Designing an antibody against cold shock protein ScoF

The target is the bacterial cold shock protein ScoF.

Target sequence: MAEGRIKKLTDKGFGFIDTGRGADMFFHMSNLEGVRFDDLREGQQVSYNPGRGPKGERAENVRPI

Starting antibody Fv, with each chain numbered sequentially: VH: QVQLVQSGAEVKKPGSSVKVSCKASGGTFSFSIVSWVRQAPGQGLEWMGWIVPEVSLTNYAQKFQGRVIITADESSNTAYMELNSLKSEDTAVYYCAKYDLSALIDDDDDDDDGEFIWGQGTMVTVSS VL: DIVLTQTPLSLPVSLGDQASISCRSSQSLDELLYGNYLHWYLQKPGQSPKLLIYKISNRASGVPDRFSGSGSGTDFTLKISRVEAEDLGVYFCSQGGPLSPLTFGAGTKLELK

Predicted complex (target, then binder):
């Protein structure tokens, strides 16, 4: 379980988390938990699990904290 | 099928700037990362930076920070790389490469897993 | 920053030979967040790079099974079981995910003796 801050949001249901490690992490609203995508704000703190699937990394289990 | 078409070759003098364009044909830059990579003659590849056109989110290689500006116009499906204060060592072929972010959503383990699609390259020659 | 060192820089072969190209990273990739994002490309003169192997050992679409990749830690290898004329060119390893800074090896020129 990692923590980061929402860096960018799009109006198409995806965004990017500032991981604090010099790399941004992609997430899609299908991996968002406990809140609607439209209620997220840039700078908001989130918890997430890094997904290491065969197609590349994404944030999973994204939750506001 | 998406193809990336880059602007034509350029010859520049030291101290000037160059702006290379990269246009998506047969697709869009929606839901994409566009990376810029260069290759000096007889040398390897060197990453310069990337942009997410939809939100103008950029990341630049430290070597180019302060000299490179990567931009995009999503409505025209065109990305741009501008390199300022040119020197002779900036002589290279400049490539754009596109990655489809949808590859990061799909859990299917098939053989269309995300890969960069490369433009044809743009030769930039910097000489007196 | 990760540095990739390829050996050899030039690999003269005859058609039908087996070829082996090494890529060594400056630090172990096993424990890195993007560690398995090690890829191999072929570039022919006047062309853009073409992906051959992604994530160490997976062949990209349309790549013949005479190409194989392997490795872990700091040491990674591309093998061609029987070199054909179309395989000649410069091979690069790379490391990094699509949102990461990308690092490239200097290349290995596969050429006829």

All structures and outcomes here reflect how a computer model sees the interface, and none comes from a lab measurement.

What happens with VH F31I and VH A103F together? In the parent sequence, the best design so far, VH F31 in CDR-H1 rests against the target's F14 and F26, while VH A103 in CDR-H3 grazes target K55.

Result: The pair is predicted to be neutral, and the parent stays. VH I31 keeps F14 but no longer reaches F26, and VH F103 still only grazes K55. An aromatic ring seems dispensable at position 31.

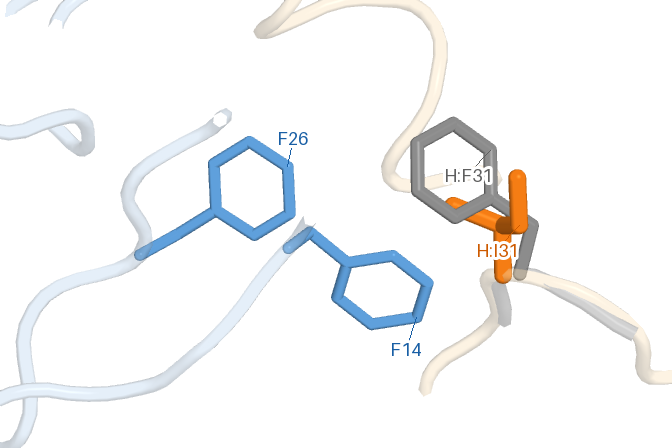
VH F31I beside target F14 and F26, with the old side chain in gray, the new one in orange and the target's residues in blue. Here and below, any dashes link polar atoms that lie close in one sampled model; the text follows the consensus of the predictions, so the two can differ.

How does the CDR-H3 pair VH L101P and VH D113S fare? VH L101 lies against the target's F26, and VH D113 forms a salt bridge with target K55.

Result: Computed binding goes down sharply, and the model cannot place the antibody with confidence. Proline may distort the loop, and serine cannot form a salt bridge, but this mutant does not separate those effects.

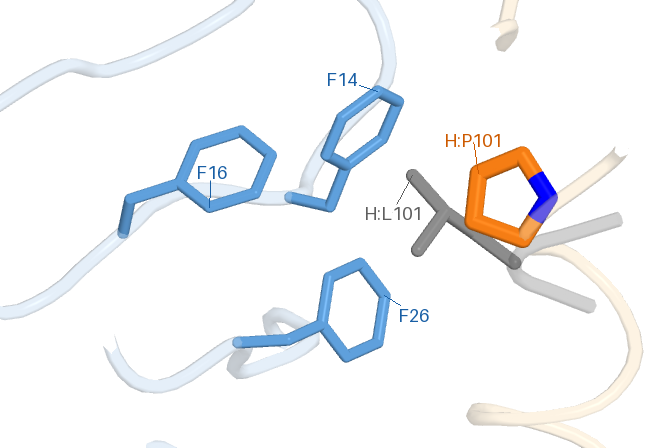
VH L101P with target F14, F16 and F26.

What does VH L57T do? This CDR-H2 leucine touches K7, K8 and F16 on the target's strands.

Result: The replacement is predicted to be strongly deleterious, leaving no reliable model of the complex. Threonine is shorter, more polar and branched close to the backbone, so it probably cannot cover the phenylalanine ring and the nonpolar stems of the lysines.

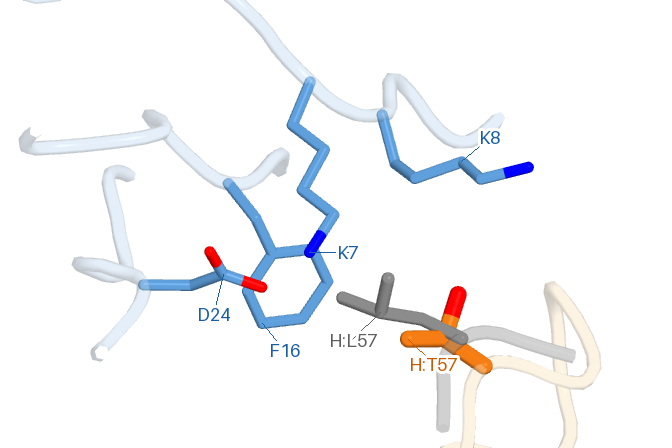
VH L57T with target K7, K8, F16 and D24.

What about VH L101P alone? The leucine's contact with target F26 is again at stake, but VH D113 stays in place.

Result: This mutant ranks far lower, again without a trustworthy binding pose. Proline is therefore enough to explain the earlier double mutant's drop. It likely both removes nonpolar contact and restricts the CDR-H3 backbone.

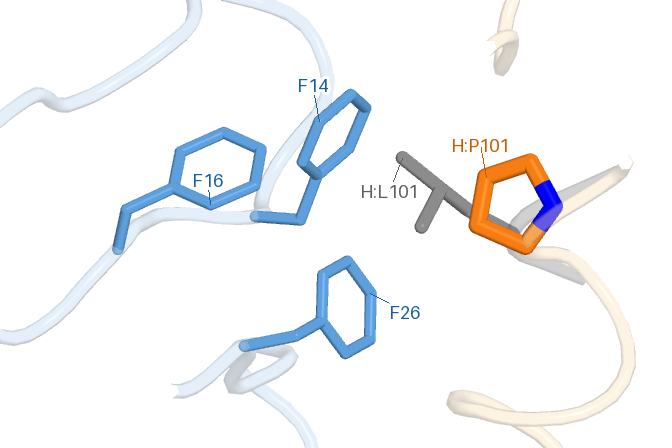
VH L101P with target F14, F16 and F26.

How do VH E54L and VH N59Y affect CDR-H2? VH E54 touches the target's F14 and forms a salt bridge with K12, but also sits near the like-charged D11. VH N59 just brushes target G22.

Result: The pair is predicted to weaken binding and is dropped. VH L54 touches T10, K12 and F14, and VH Y59 hydrogen bonds to the G22 backbone. These gains may not repay the lost salt bridge, though either replacement could be responsible.

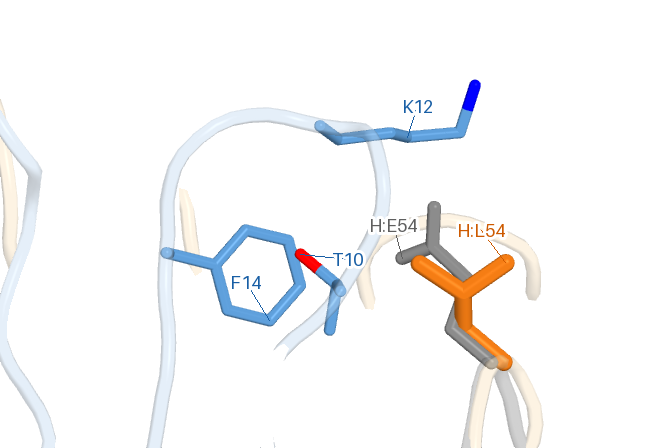
VH E54L with target T10, K12 and F14.

What follows from VH I105L? This CDR-H3 isoleucine sits against the target's F26 and H28, and its backbone hydrogen bonds to R58.

Result: Computed binding is essentially unchanged, so the parent stays. Leucine preserves these contacts, suggesting that nonpolar bulk matters more here than the position of the branch.

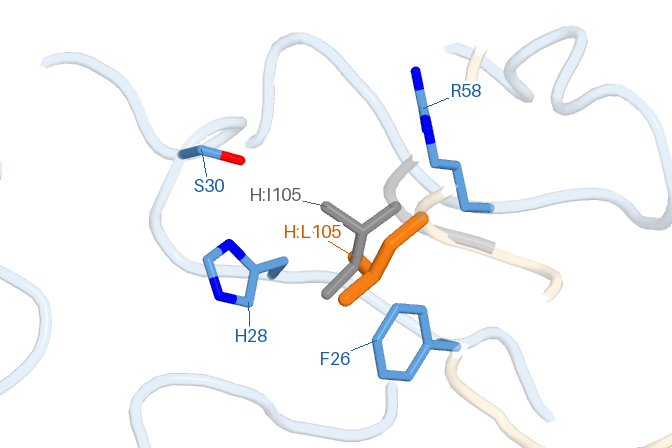
VH I105L with target F26, H28, S30 and R58.

What is the effect of VH L57I with VH D108N? VH L57 spans the target's K7, K8 and F16, and VH D108 in CDR-H3 makes a backbone hydrogen bond to target K55.

Result: The mutant ranks lower. VH N108 keeps the backbone bond, while VH I57 loses K7. Like threonine, isoleucine branches early and may lack the reach this site needs, although the lost charge at 108 could also contribute.

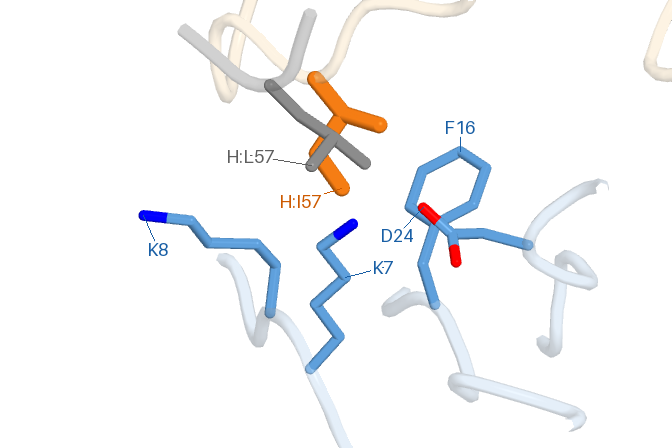
VH L57I with target K7, K8, F16 and D24.

What does VH D108Q change? The aspartate's link to target K55 runs through its backbone, and glutamine is longer and uncharged.

Result: The replacement is predicted to be neutral and is not kept. VH Q108 has no lasting contact with the target, so neither the bond nor the charge seems essential. That points toward VH L57I as the costlier half of the previous mutant.

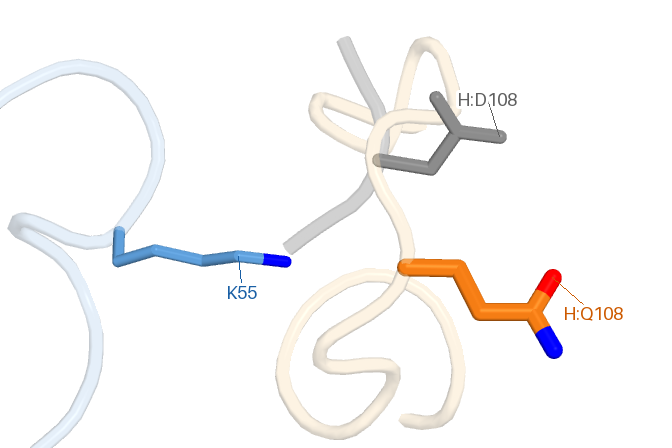
VH D108Q with target K55.

How does VH E54D fare? It shortens the acidic side chain that pairs with the target's K12, touches F14 and lies near D11.

Result: Computed binding goes up, and this mutant becomes the parent sequence. VH D54 keeps the salt bridge and the F14 contact but is no longer close to D11. The shorter acid probably retains the attraction while easing the repulsion.

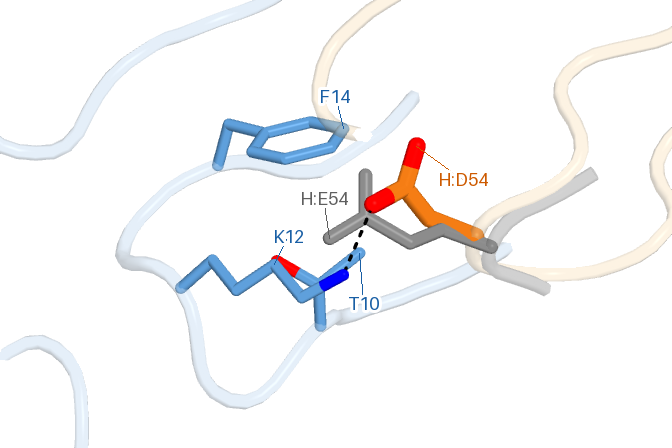
VH E54D with target T10, K12 and F14.

What happens when VH F31I is paired with VL G35F? VH F31 contacts the target's F14 and F26, whereas VL G35 in CDR-L1 has no consistent partner.

Result: The pair is predicted to be beneficial, and both replacements enter the parent sequence. VH I31 keeps F14, VL F35 settles against target E57, and VH A103 gains a backbone hydrogen bond to target K55. The new ring is a plausible source of the gain, since VH F31I appeared earlier in a neutral pair, but it is not tested alone.

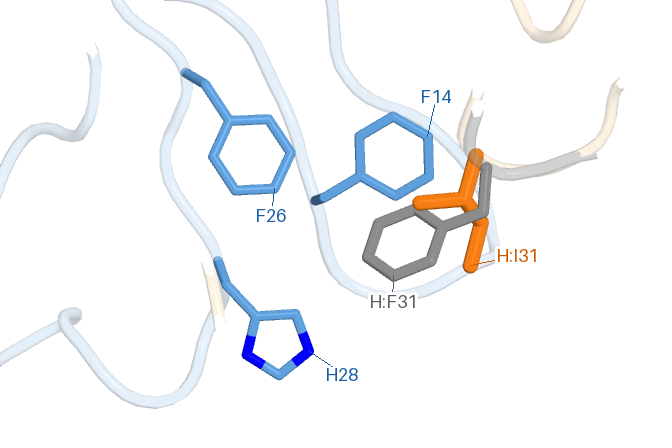
VH F31I with target F14, F26 and H28.

What do VH L57Y and VH A103I do together? VH L57 covers the target's K7, K8 and F16, and VH A103 has its backbone bond to target K55.

Result: The mutant ranks about level with the parent, which stays. VH I103 retains the backbone bond, while VH Y57 keeps leucine's contacts and adds a hydrogen bond to target D24. Tyrosine appears to have the reach that threonine and isoleucine lack.

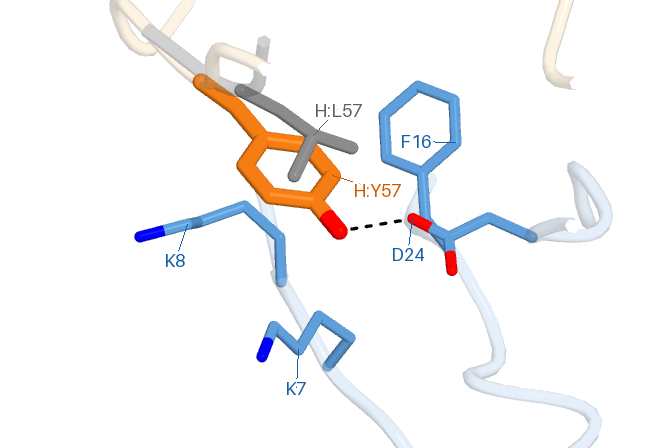
VH L57Y with target K7, K8, F16 and D24.

How about VH S30E with VL L99Y? VH S30 in CDR-H1 hydrogen bonds to the target's K12. VL L99 in CDR-L3 touches target F16, F26 and E57, with a backbone hydrogen bond to E57.

Result: The pair is predicted to be deleterious. VH E30 touches K12 but loses the hydrogen bond and forms no salt bridge. VL Y99 spreads onto D24 and M25, while VH A103 loses its K55 bond and VL F35 leaves E57. The larger ring may displace its neighbors, though the two replacements cannot be separated.

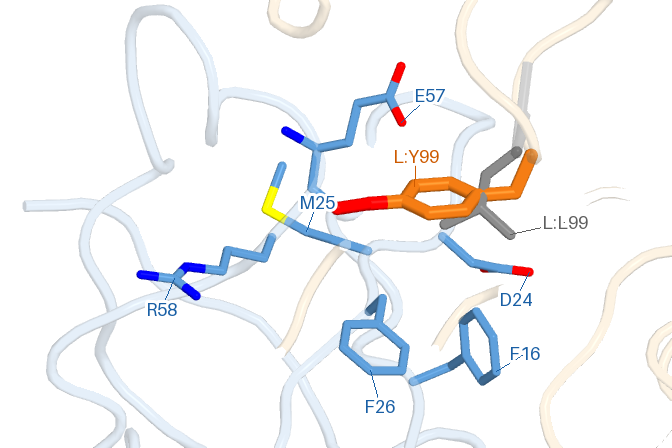
VL L99Y with target F16, D24, M25, F26, E57 and R58.

What does VH A103I do on its own? The parent's alanine bonds through its backbone to target K55.

Result: Computed binding goes down. VH I103 barely meets K55, and VH I105 loses its backbone bond to target R58, perhaps because the added bulk shifts the loop. Phenylalanine and isoleucine at 103 both appeared in neutral pairs, so the cost seems to depend on context. In particular, VH L57Y appears to offset it.

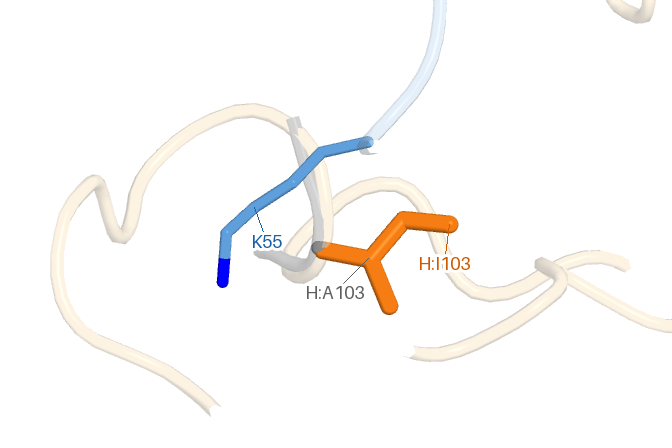
VH A103I with target K55.

What comes of VH I33S and VL Y37D? VH I33 in CDR-H1 makes no regular contact with the target. VL Y37 in CDR-L1 lies against target P54 and hydrogen bonds to its backbone.

Result: The pair is predicted to strengthen binding and becomes the new parent sequence. VH S33 stays off the target, and VL D37 sits against the like-charged target E57, so their own contacts do not explain the gain. Elsewhere, VH W50 now meets D24 and VH L104 meets E57 and R58. The smaller side chains may let the loops settle differently.

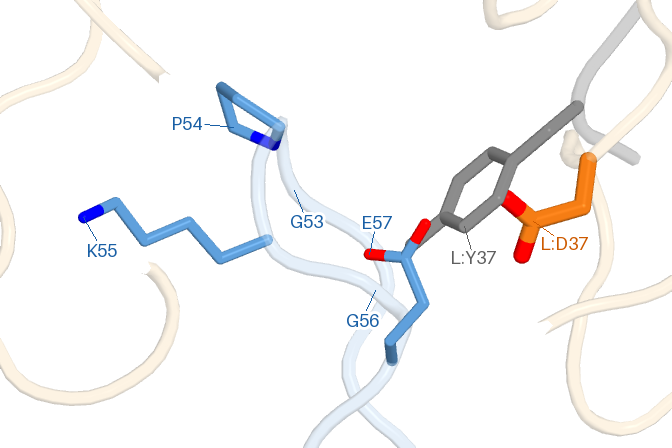
VL Y37D with target G53, P54, K55, G56 and E57.

How do VH D108Y and VL L99H fare? VH D108 now only skims target K55. VL L99 nestles against the target's F16, D24, M25 and F26, with a backbone-to-backbone hydrogen bond to D24.

Result: Computed binding falls steeply. VH Y108 finds no stable partner. VL H99 still touches F16, M25 and F26, but VH V55 and VH L101 lose F16, and VH W50 loses D24. Since position 108 tolerated glutamine earlier, the polar histidine in a nonpolar patch is the likelier cause, though it is not isolated.

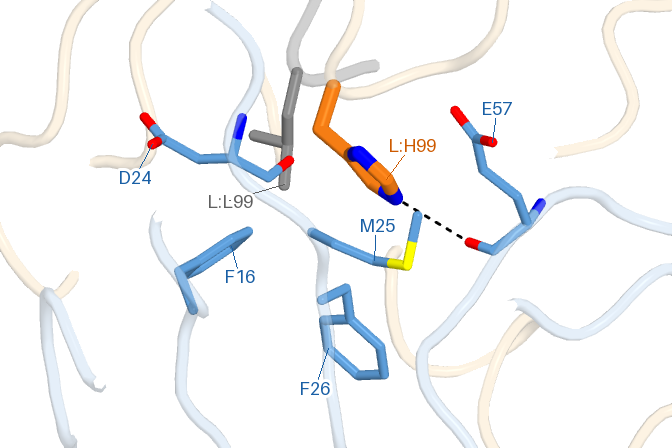
VL L99H with target F16, D24, M25, F26 and E57.

What does VH V55W do? This CDR-H2 valine contacts the target's K8 and F16.

Result: The replacement is predicted to be neutral, and the parent stays. Tryptophan also reaches T10 and F14, but VH S30 and VH D54 lose their bonds to target K12, and VH V52 leaves F16. The gains and losses may cancel.

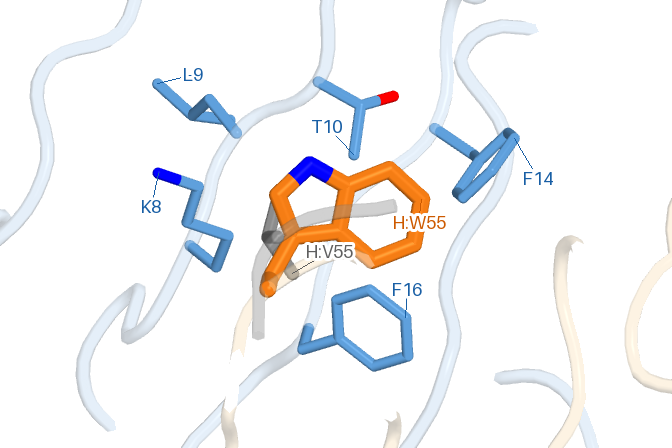
VH V55W with target K8, L9, T10, F14 and F16.

The best design carries VH F31I, VH I33S, VH E54D, VL G35F and VL Y37D. It ranks far higher than the start, with a confidently predicted interface.

Its sequence is: VH: QVQLVQSGAEVKKPGSSVKVSCKASGGTFSISSVSWVRQAPGQGLEWMGWIVPDVSLTNYAQKFQGRVIITADESSNTAYMELNSLKSEDTAVYYCAKYDLSALIDDDDDDDDGEFIWGQGTMVTVSS VL: DIVLTQTPLSLPVSLGDQASISCRSSQSLDELLYFNDLHWYLQKPGQSPKLLIYKISNRASGVPDRFSGSGSGTDFTLKISRVEAEDLGVYFCSQGGPLSPLTFGAGTKLELK

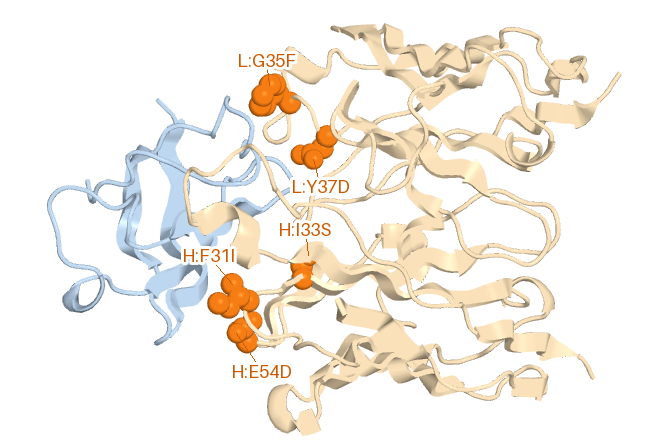
The whole final complex, with the target in pale blue, the antibody in pale orange and the side chains that differ from the start as orange spheres.

The predictions favor nonpolar cover for the target's F14, F16 and F26, supplied by VH I31, V52, V55, L57, L101 and I105 and by VL L99. VH 57 needs reach, from leucine or tyrosine, while VH 105 accepts isoleucine or leucine. Around this core, they favor a short acid at VH 54 that pairs with target K12 and stays clear of D11. VH S30 and VH E74 also engage K12, and VH D106 and D107 pair with target K55 and R58, although those acids are untested. Smaller residues at VH 33 and VL 37, and a ring at VL 35, are favored only as parts of pairs.

The predictions argue most clearly against proline at VH 101 and threonine at VH 57. Isoleucine at VH 57 or VH 103 and tyrosine or histidine at VL 99 also look risky. Extra bulk often adds contacts of its own while its neighbors lose theirs, so each replacement is best judged across the whole interface.